User: The target is [ribosomal protein bS18]-alanine N-acetyltransferase from Terriglobia.

Target sequence: MAGIRRGEPSDLAEVAAIQEASPEAARWNVSEYLQYHFWVAVHGNRIVGFLVSRNLAEGERELLNLAVAPEFRRQGVGHELLATLLAEAPGVIYLEVRASNQVARSIYKSKGFQEVGSRQGYYENPLEAAIVMKFHSC

Starting minibinder: DELFERLKLTLAAYQKIPSGEEVLRFRFAFINKNGKEMYVFLDVKDAEYYREKGISPEKVIEEHREEIIKNAREQ

In silico complex, binder last:
Amino acid sequence: MAGIRRGEPSDLAEVAAIQEASPEAARWNVSEYLQYHFWVAVHGNRIVGFLVSRNLAEGERELLNLAVAPEFRRQGVGHELLATLLAEAPGVIYLEVRASNQVARSIYKSKGFQEVGSRQGYYENPLEAAIVMKFHSC
Amino acid sequence: DELFERLKLTLAAYQKIPSGEEVLRFRFAFINKNGKEMYVFLDVKDAEYYREKGISPEKVIEEHREEIIKNAREQ
């Protein structure tokens, strides 16, 4: 069972490695995560996943990135991280996901996100549209 | 033209995107044929220029009218 805690500067090397191993994840500079809401999943002193979000406006947040180490995928780590975000406060959460990432789109739909639009040319390597998804918590 | 008039601006803000670039982001809401709320987005590069010159969001939107309409039709 992974433990969820706030991310710290010493976590960034492992977070970067997880992000690099996640070809469908957004390619943010991980040092920027410290200025946002940044959570890590820990298993046996090891970082096995992370989630980063930011405020957009009052009552609106954006999920910037969510990734899980390859060997821990489909073991509930991503769901636990996302649940932490969803439980944090009521309101609206937006996210973007590669249009080709059907697995992630399905997972987010199962958590109550709806596809509400797209952004062309949003992702690089390869160049790809983002599907924008929205969650509304009452 | 009629499509453009149905769009409601719900966000105009400067935001960093994954490339590290800052854009001036617009989000418009509309109700599609099935009654579902959808969004149209426009990301405008050169965000620092618009910030420093104080160019109004309304002027930026009008300058990009055709792109906004194109994006809306793709929804």

Expert: Every structure here, and every call on whether a swap strengthens, weakens or preserves binding, is computed rather than measured.

User: The first candidate swaps N to Y at position 71, in the binder's second helix, where the asparagine has no lasting target contact. What's the verdict: tighter, looser or the same?

Expert: Tighter, by prediction. Y71 rests against target Q120, probably because the larger ring spans a gap that asparagine cannot. This candidate becomes the template, the best design so far, on which further swaps are made.

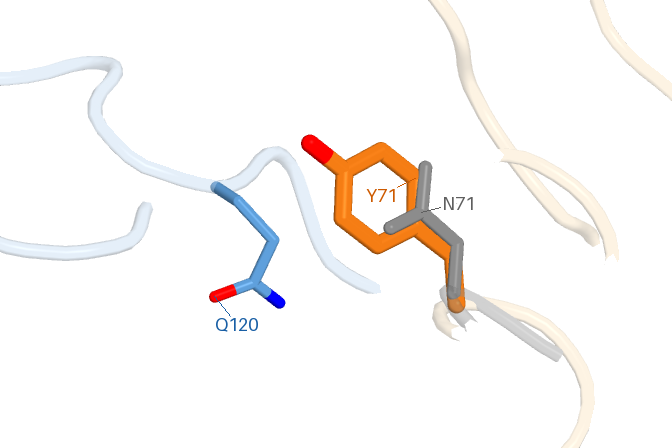
N to Y at position 71 beside target Q120, with the old side chain gray, the new one orange and target residues blue. Throughout, dashed lines are the polar contacts of just the one model drawn; the text counts only contacts that most of the models share.

User: Next is L to R at position 11, on the first strand, where leucine only grazes target L56. Is this a poorer binder than the template?

Expert: No, it is predicted to be a better one. R11 lies against target L56 and hydrogen-bonds to its backbone. Arginine's length and polar tip likely supply a grip that leucine lacks. R11 joins the template.

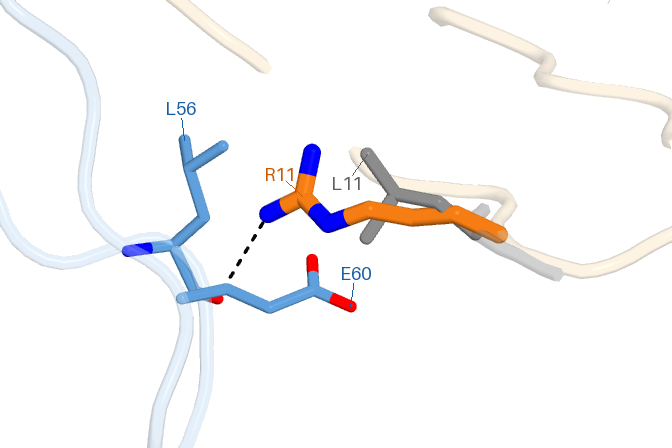
L to R at position 11, with target L56 and E60.

User: Now R to K at both positions 25 and 27, on the second strand. Binder R25 leans on target R119, close to the positive charges of that residue and target R54. Binder R27 forms a salt bridge with target E60 and a hydrogen bond with target Y94. Is the pair tolerated without loss of affinity?

Expert: Yes, with computed affinity about unchanged. K27 keeps both interactions, while K25 stops packing but remains near the same two target arginines. Lysine preserves the charge, so it plausibly preserves attraction and repulsion alike. The template keeps its arginines.

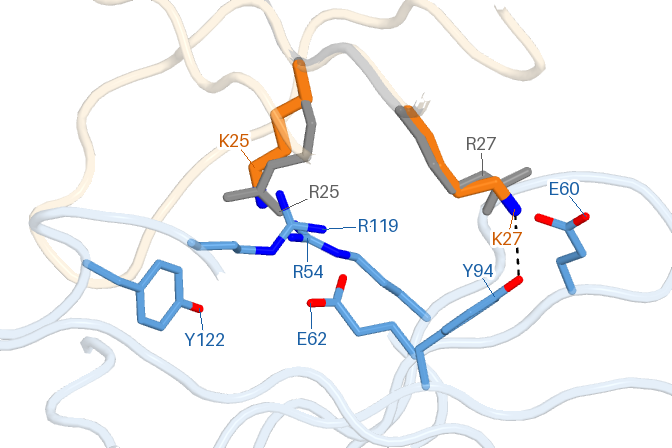
R to K at positions 25 and 27, with target R54, E60, Y94 and R119.

User: Take R to H at position 11, where arginine holds the backbone of target L56. Is binding gained or reduced?

Expert: Reduced, in the model. H11 only brushes target L56 and the hydrogen bond disappears, suggesting that histidine is too short. R11 stays.

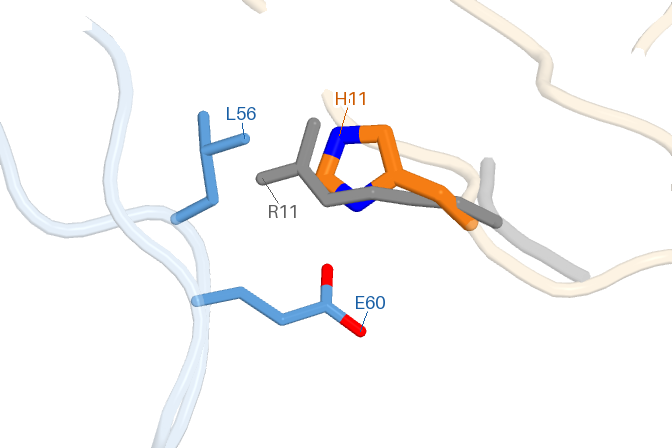
R to H at position 11, near target L56 and E60.

User: Real talk, is R to P at position 11, at that same L56 contact, bad news for binding?

Expert: Yes, predicted binding suffers. P11 makes no consistent contact with the target. Proline has neither arginine's reach nor a hydrogen-bond donor, and it may also distort the strand. The template is unchanged.

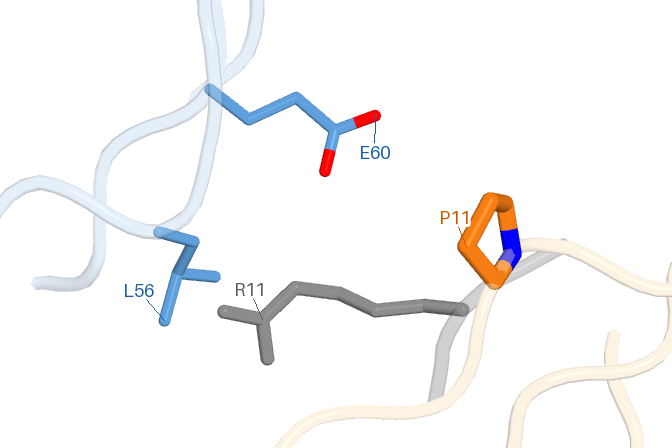
R to P at position 11, near target L56 and E60.

User: This candidate combines R to Y at position 25 with Y to E at position 39. Binder R25 sits by target R54 and R119. Binder Y39, on the third strand, touches target V116, pairs with its backbone and hydrogen-bonds to target K134. Tighter, looser or the same?

Expert: Much tighter, according to the prediction. Y25 lies against target R119 without bringing a positive charge. E39 keeps the contacts with target V116, forms a salt bridge with target K134, and touches and hydrogen-bonds to target Y94. Meanwhile, binder E37 loses its bridge to K134, and binder R27 its hydrogen bond to Y94.

Relief of repulsion and a better-placed negative charge could both contribute, but neither swap is tested alone. Both enter the template.

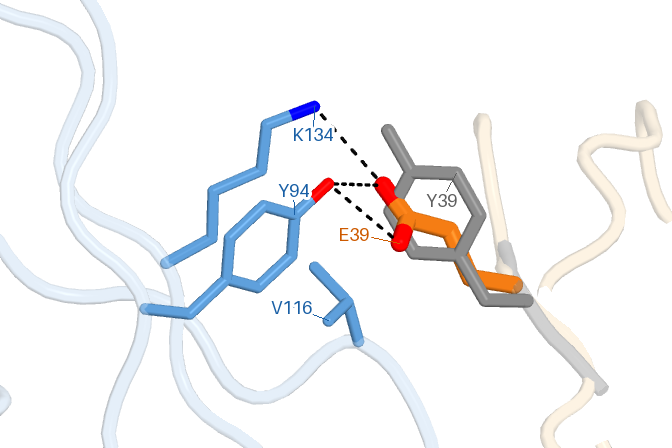
Y to E at position 39, with target Y94, V116 and K134.

User: Consider I to F at position 17 with F to Y at position 41. Binder I17 touches target Y122, and binder F41 lies across target V116 through R119, plus V132. Does this bind more poorly than the template?

Expert: Yes, it is modelled as a poorer binder. F17 reaches target W28 as well as Y122, but Y41 loses target V116 and S118. Binder K16 also loses its salt bridge to target E32, and binder P18 its contact with Y122. Either the bulkier ring at 17 or the added hydroxyl at 41 may upset the fit. Neither is kept.

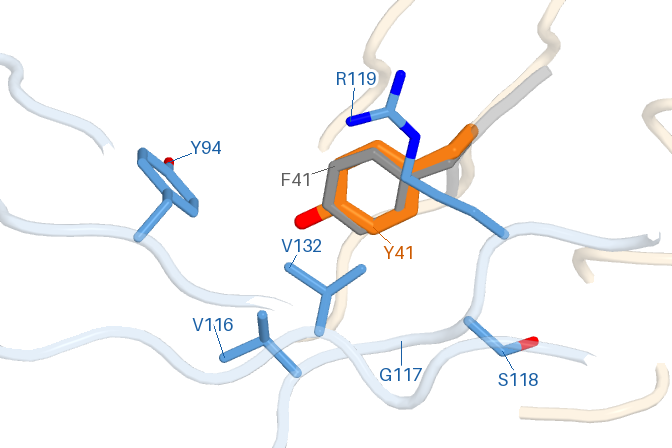
F to Y at position 41, with target Y94, V116 through R119, and V132.

User: Binder P18 sits in a loop, nestled against target A26, W28 and Y122. Does affinity survive P to I at position 18?

Expert: No, predicted affinity falls sharply. The model finds no reliable bound arrangement, so there are no new contacts to interpret. Proline's ring restricts the backbone and may hold the loop in a shape that fits this aromatic patch. P18 stays.

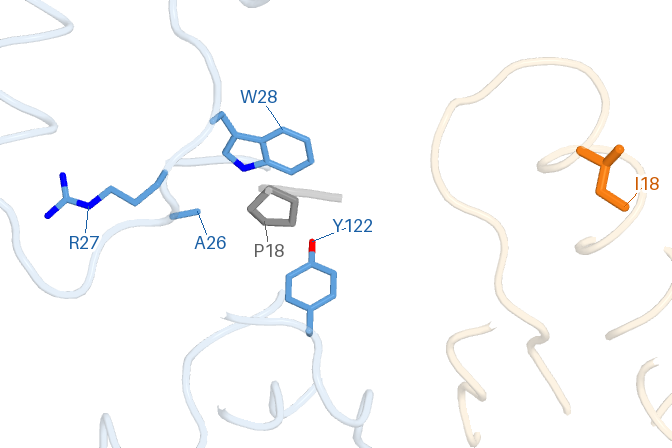
P to I at position 18, laid onto the earlier design's pose, with target A26, R27, W28 and Y122.

User: What about R to Y at position 27 with M to I at position 38? Binder R27 pairs with target E60 and touches Y94, while binder M38 touches target V116. Is binding gained or reduced?

Expert: Computed binding is reduced. Y27 hydrogen-bonds to target Y94 but cannot replace the salt bridge, and I38 makes no stable contact. Binder E39 also loses its backbone bond to target V116. The missing charge, the shorter branched side chain, or both could be responsible. The template stands.

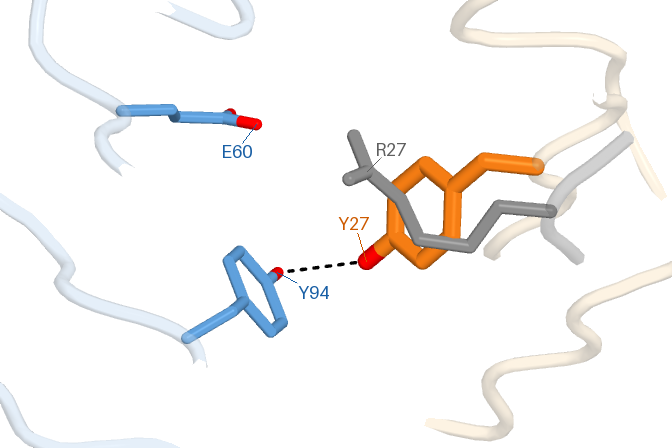
R to Y at position 27, with target E60 and Y94.

User: Frankly, is I to L at position 17, where isoleucine meets target Y122, bad news?

Expert: No, the prediction is neutral. L17 meets Y122 too, so a similarly sized hydrophobic side chain seems to do the same job. The template retains I17.

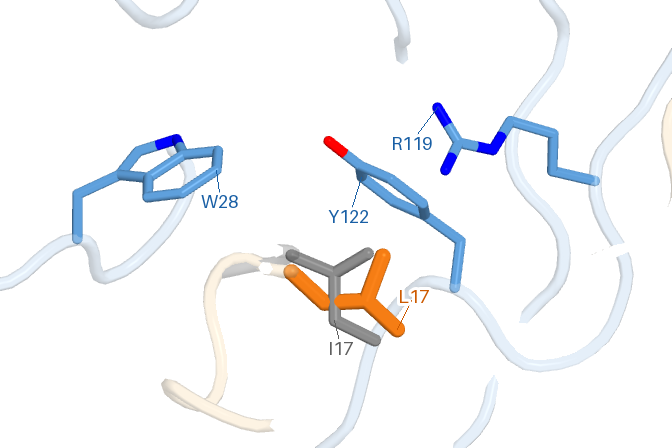
I to L at position 17, with target W28, R119 and Y122.

User: Give me a verdict on P to W at position 18, replacing the proline against target A26, W28 and Y122. Tighter, looser or the same?

Expert: Far looser, as modelled, and the binder can no longer be placed with confidence. Tryptophan can stack with aromatic residues, but here it probably cannot substitute for proline's compact, constrained shape. The swap is dropped.

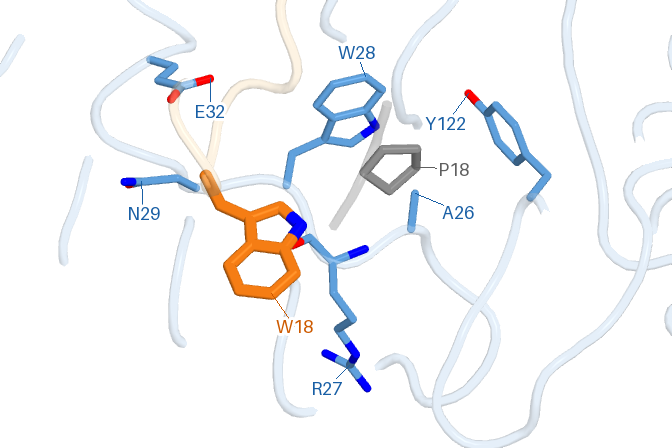
P to W at position 18, overlaid on the earlier design's pose, with target A26, W28, E32 and Y122.

User: Next is K to H at position 36, on the third strand, where lysine only skims target E115. Is that a poorer binder?

Expert: No, it is expected to be about equivalent. H36 has no persistent target contact, and lysine apparently contributes little that could be lost. K36 remains in the template.

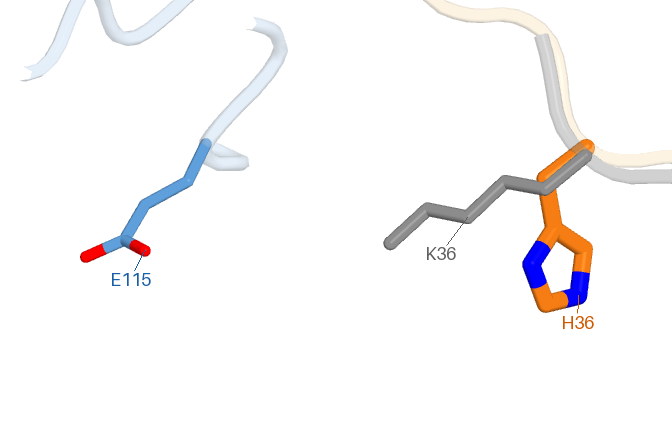
K to H at position 36, beside target E115.

User: Now R to V at position 11 with S to Y at position 19. Binder R11 grips target L56, while binder S19, in the loop, hardly reaches target E124. Are these tolerated without loss of affinity?

Expert: No, the predicted loss is large. Y19 touches target R27, Y123 and E124, bonds backbone to backbone with that R27, and hydrogen-bonds to target R98. Yet V11 lets go of target L56 and merely grazes E60, while binder M38 and E39 both part from target V116.

The new loop contacts seemingly cannot offset what the strands lose. Other replacements of R11 also fare worse, though Y19 may share the blame. Neither swap carries forward.

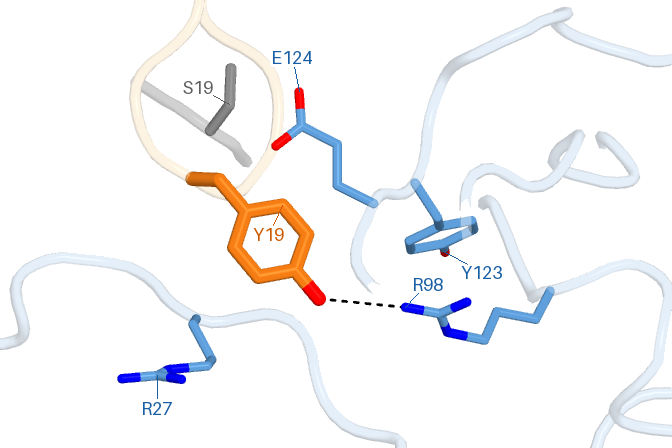
S to Y at position 19, with target R27, R98, Y123 and E124.

User: Suppose P to W at position 18 comes with Q to T at position 75. The proline contacts target A26, W28 and Y122, and the terminal glutamine lightly brushes target V116 through S118. Is binding gained or reduced?

Expert: Greatly reduced, the calculation says, with no trustworthy bound structure. W18 alone has a similar effect, so it is the likely cause, and T75 offers no evident rescue. The template is unchanged.

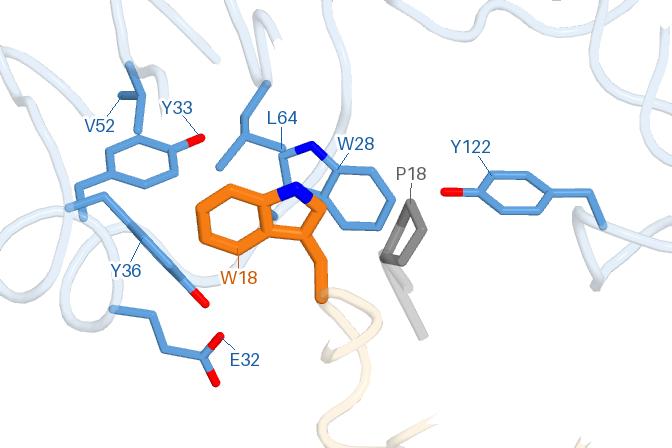
P to W at position 18, with target W28, E32, Y33 and Y122.

User: Straight answer: is Y to R at position 71, where tyrosine rests on target Q120, bad for binding?

Expert: No, predicted binding is about level. R71 also rests on Q120. Since both do what the original asparagine does not, reach probably matters more here than aromaticity. Y71 stays.

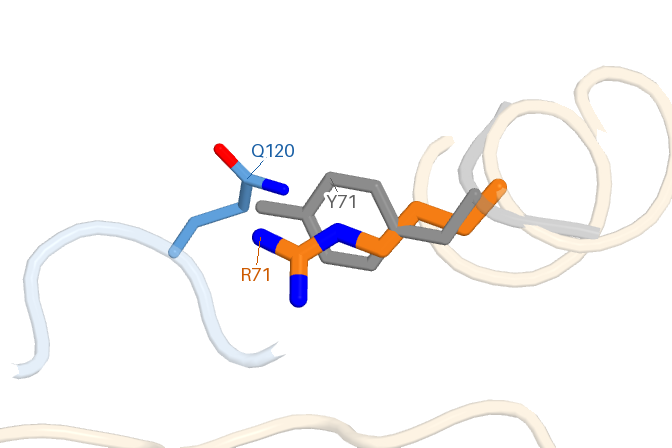
Y to R at position 71, beside target Q120.

User: Take R to M at position 27 with Q to A at position 75. Binder R27 bridges to target E60 and leans on Y94, while binder Q75 skims target V116 through S118. Tighter, looser or the same?

Expert: Looser, by computation. M27 still leans on target Y94 but forms no salt bridge, and A75 has no lasting contact. Binder R11 trades its bond to target L56 for a bridge to E60. The lost charge at 27 is a plausible cause, fitting the lysine and tyrosine candidates, although none changes that position alone. Neither swap is adopted.

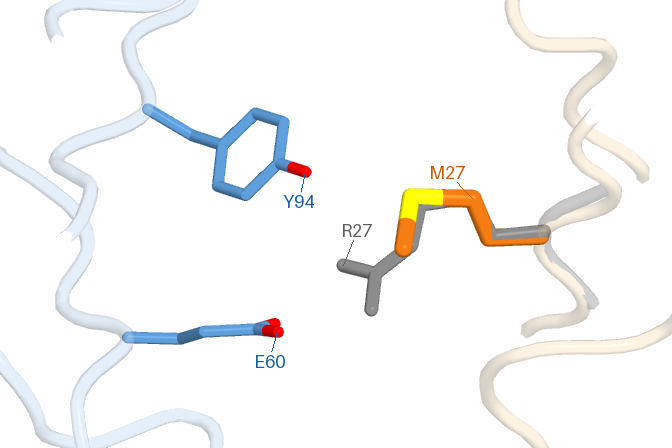
R to M at position 27, with target E60 and Y94.

User: Here is P to M at position 18 with D to Y at position 43. The proline sits against target A26, W28 and Y122, and the third-strand aspartate forms a salt bridge with target R119. Is this a poorer binder than the template?

Expert: Yes, far poorer in the prediction, and its placement is too uncertain to read contacts from. That matches the other replacements of P18. Removing the aspartate's charge may add to the damage, but its share cannot be separated. The template stands.

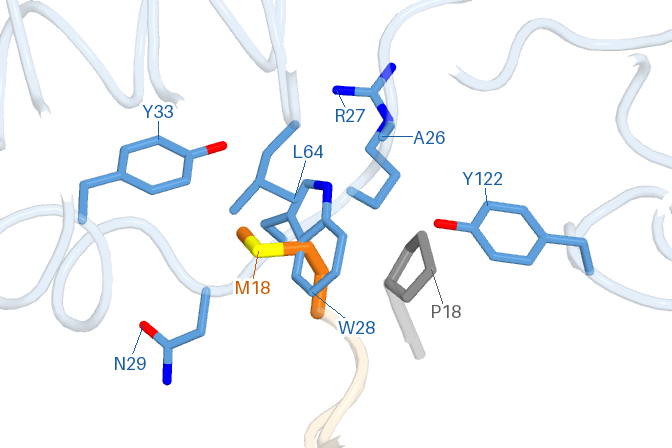
P to M at position 18, laid onto the earlier design's pose, with target A26, W28, Y33 and Y122.

User: Which design comes out best overall?

Expert: The template carrying N to Y at position 71, L to R at position 11, R to Y at position 25 and Y to E at position 39. It is predicted to bind far better than the start, with a confidently modelled interface.

Final sequence: DELFERLKLTRAAYQKIPSGEEVLYFRFAFINKNGKEMEVFLDVKDAEYYREKGISPEKVIEEHREEIIKYAREQ

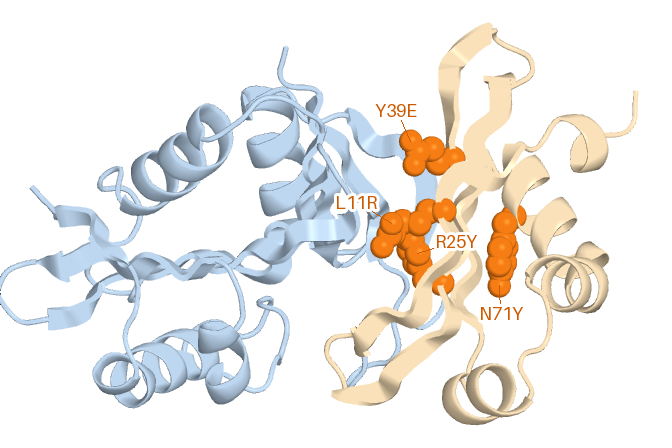
The whole final complex, with the target pale blue, the binder pale orange and side chains that differ from the start as orange spheres.

User: So what does this target want from a binder?

Expert: Most clearly, the predictions favor proline at binder position 18, against target A26, W28 and Y122, with isoleucine or leucine beside it at 17. They also favor arginine at 11 to reach target L56, and a large side chain, tyrosine or arginine, at 71 against target Q120.

Charge appears to work best when matched locally. The favored pairing is a neutral tyrosine at 25 by target R119 and glutamate at 39 by target K134 and Y94, while arginine or lysine at 27 suits target E60. The best model also keeps salt bridges from binder K16 to target E32 and from binder D43 to target R119, with binder M38, E39 and F41 seated along the target strand around V116. Binder position 36 seems less demanding.

The predictions argue against replacing P18 or shortening R11 and, less certainly because those swaps come paired, against neutralizing position 27 or enlarging 17 and 41 together. They disfavor extra loop contacts that come at the cost of the strands' hold on the target.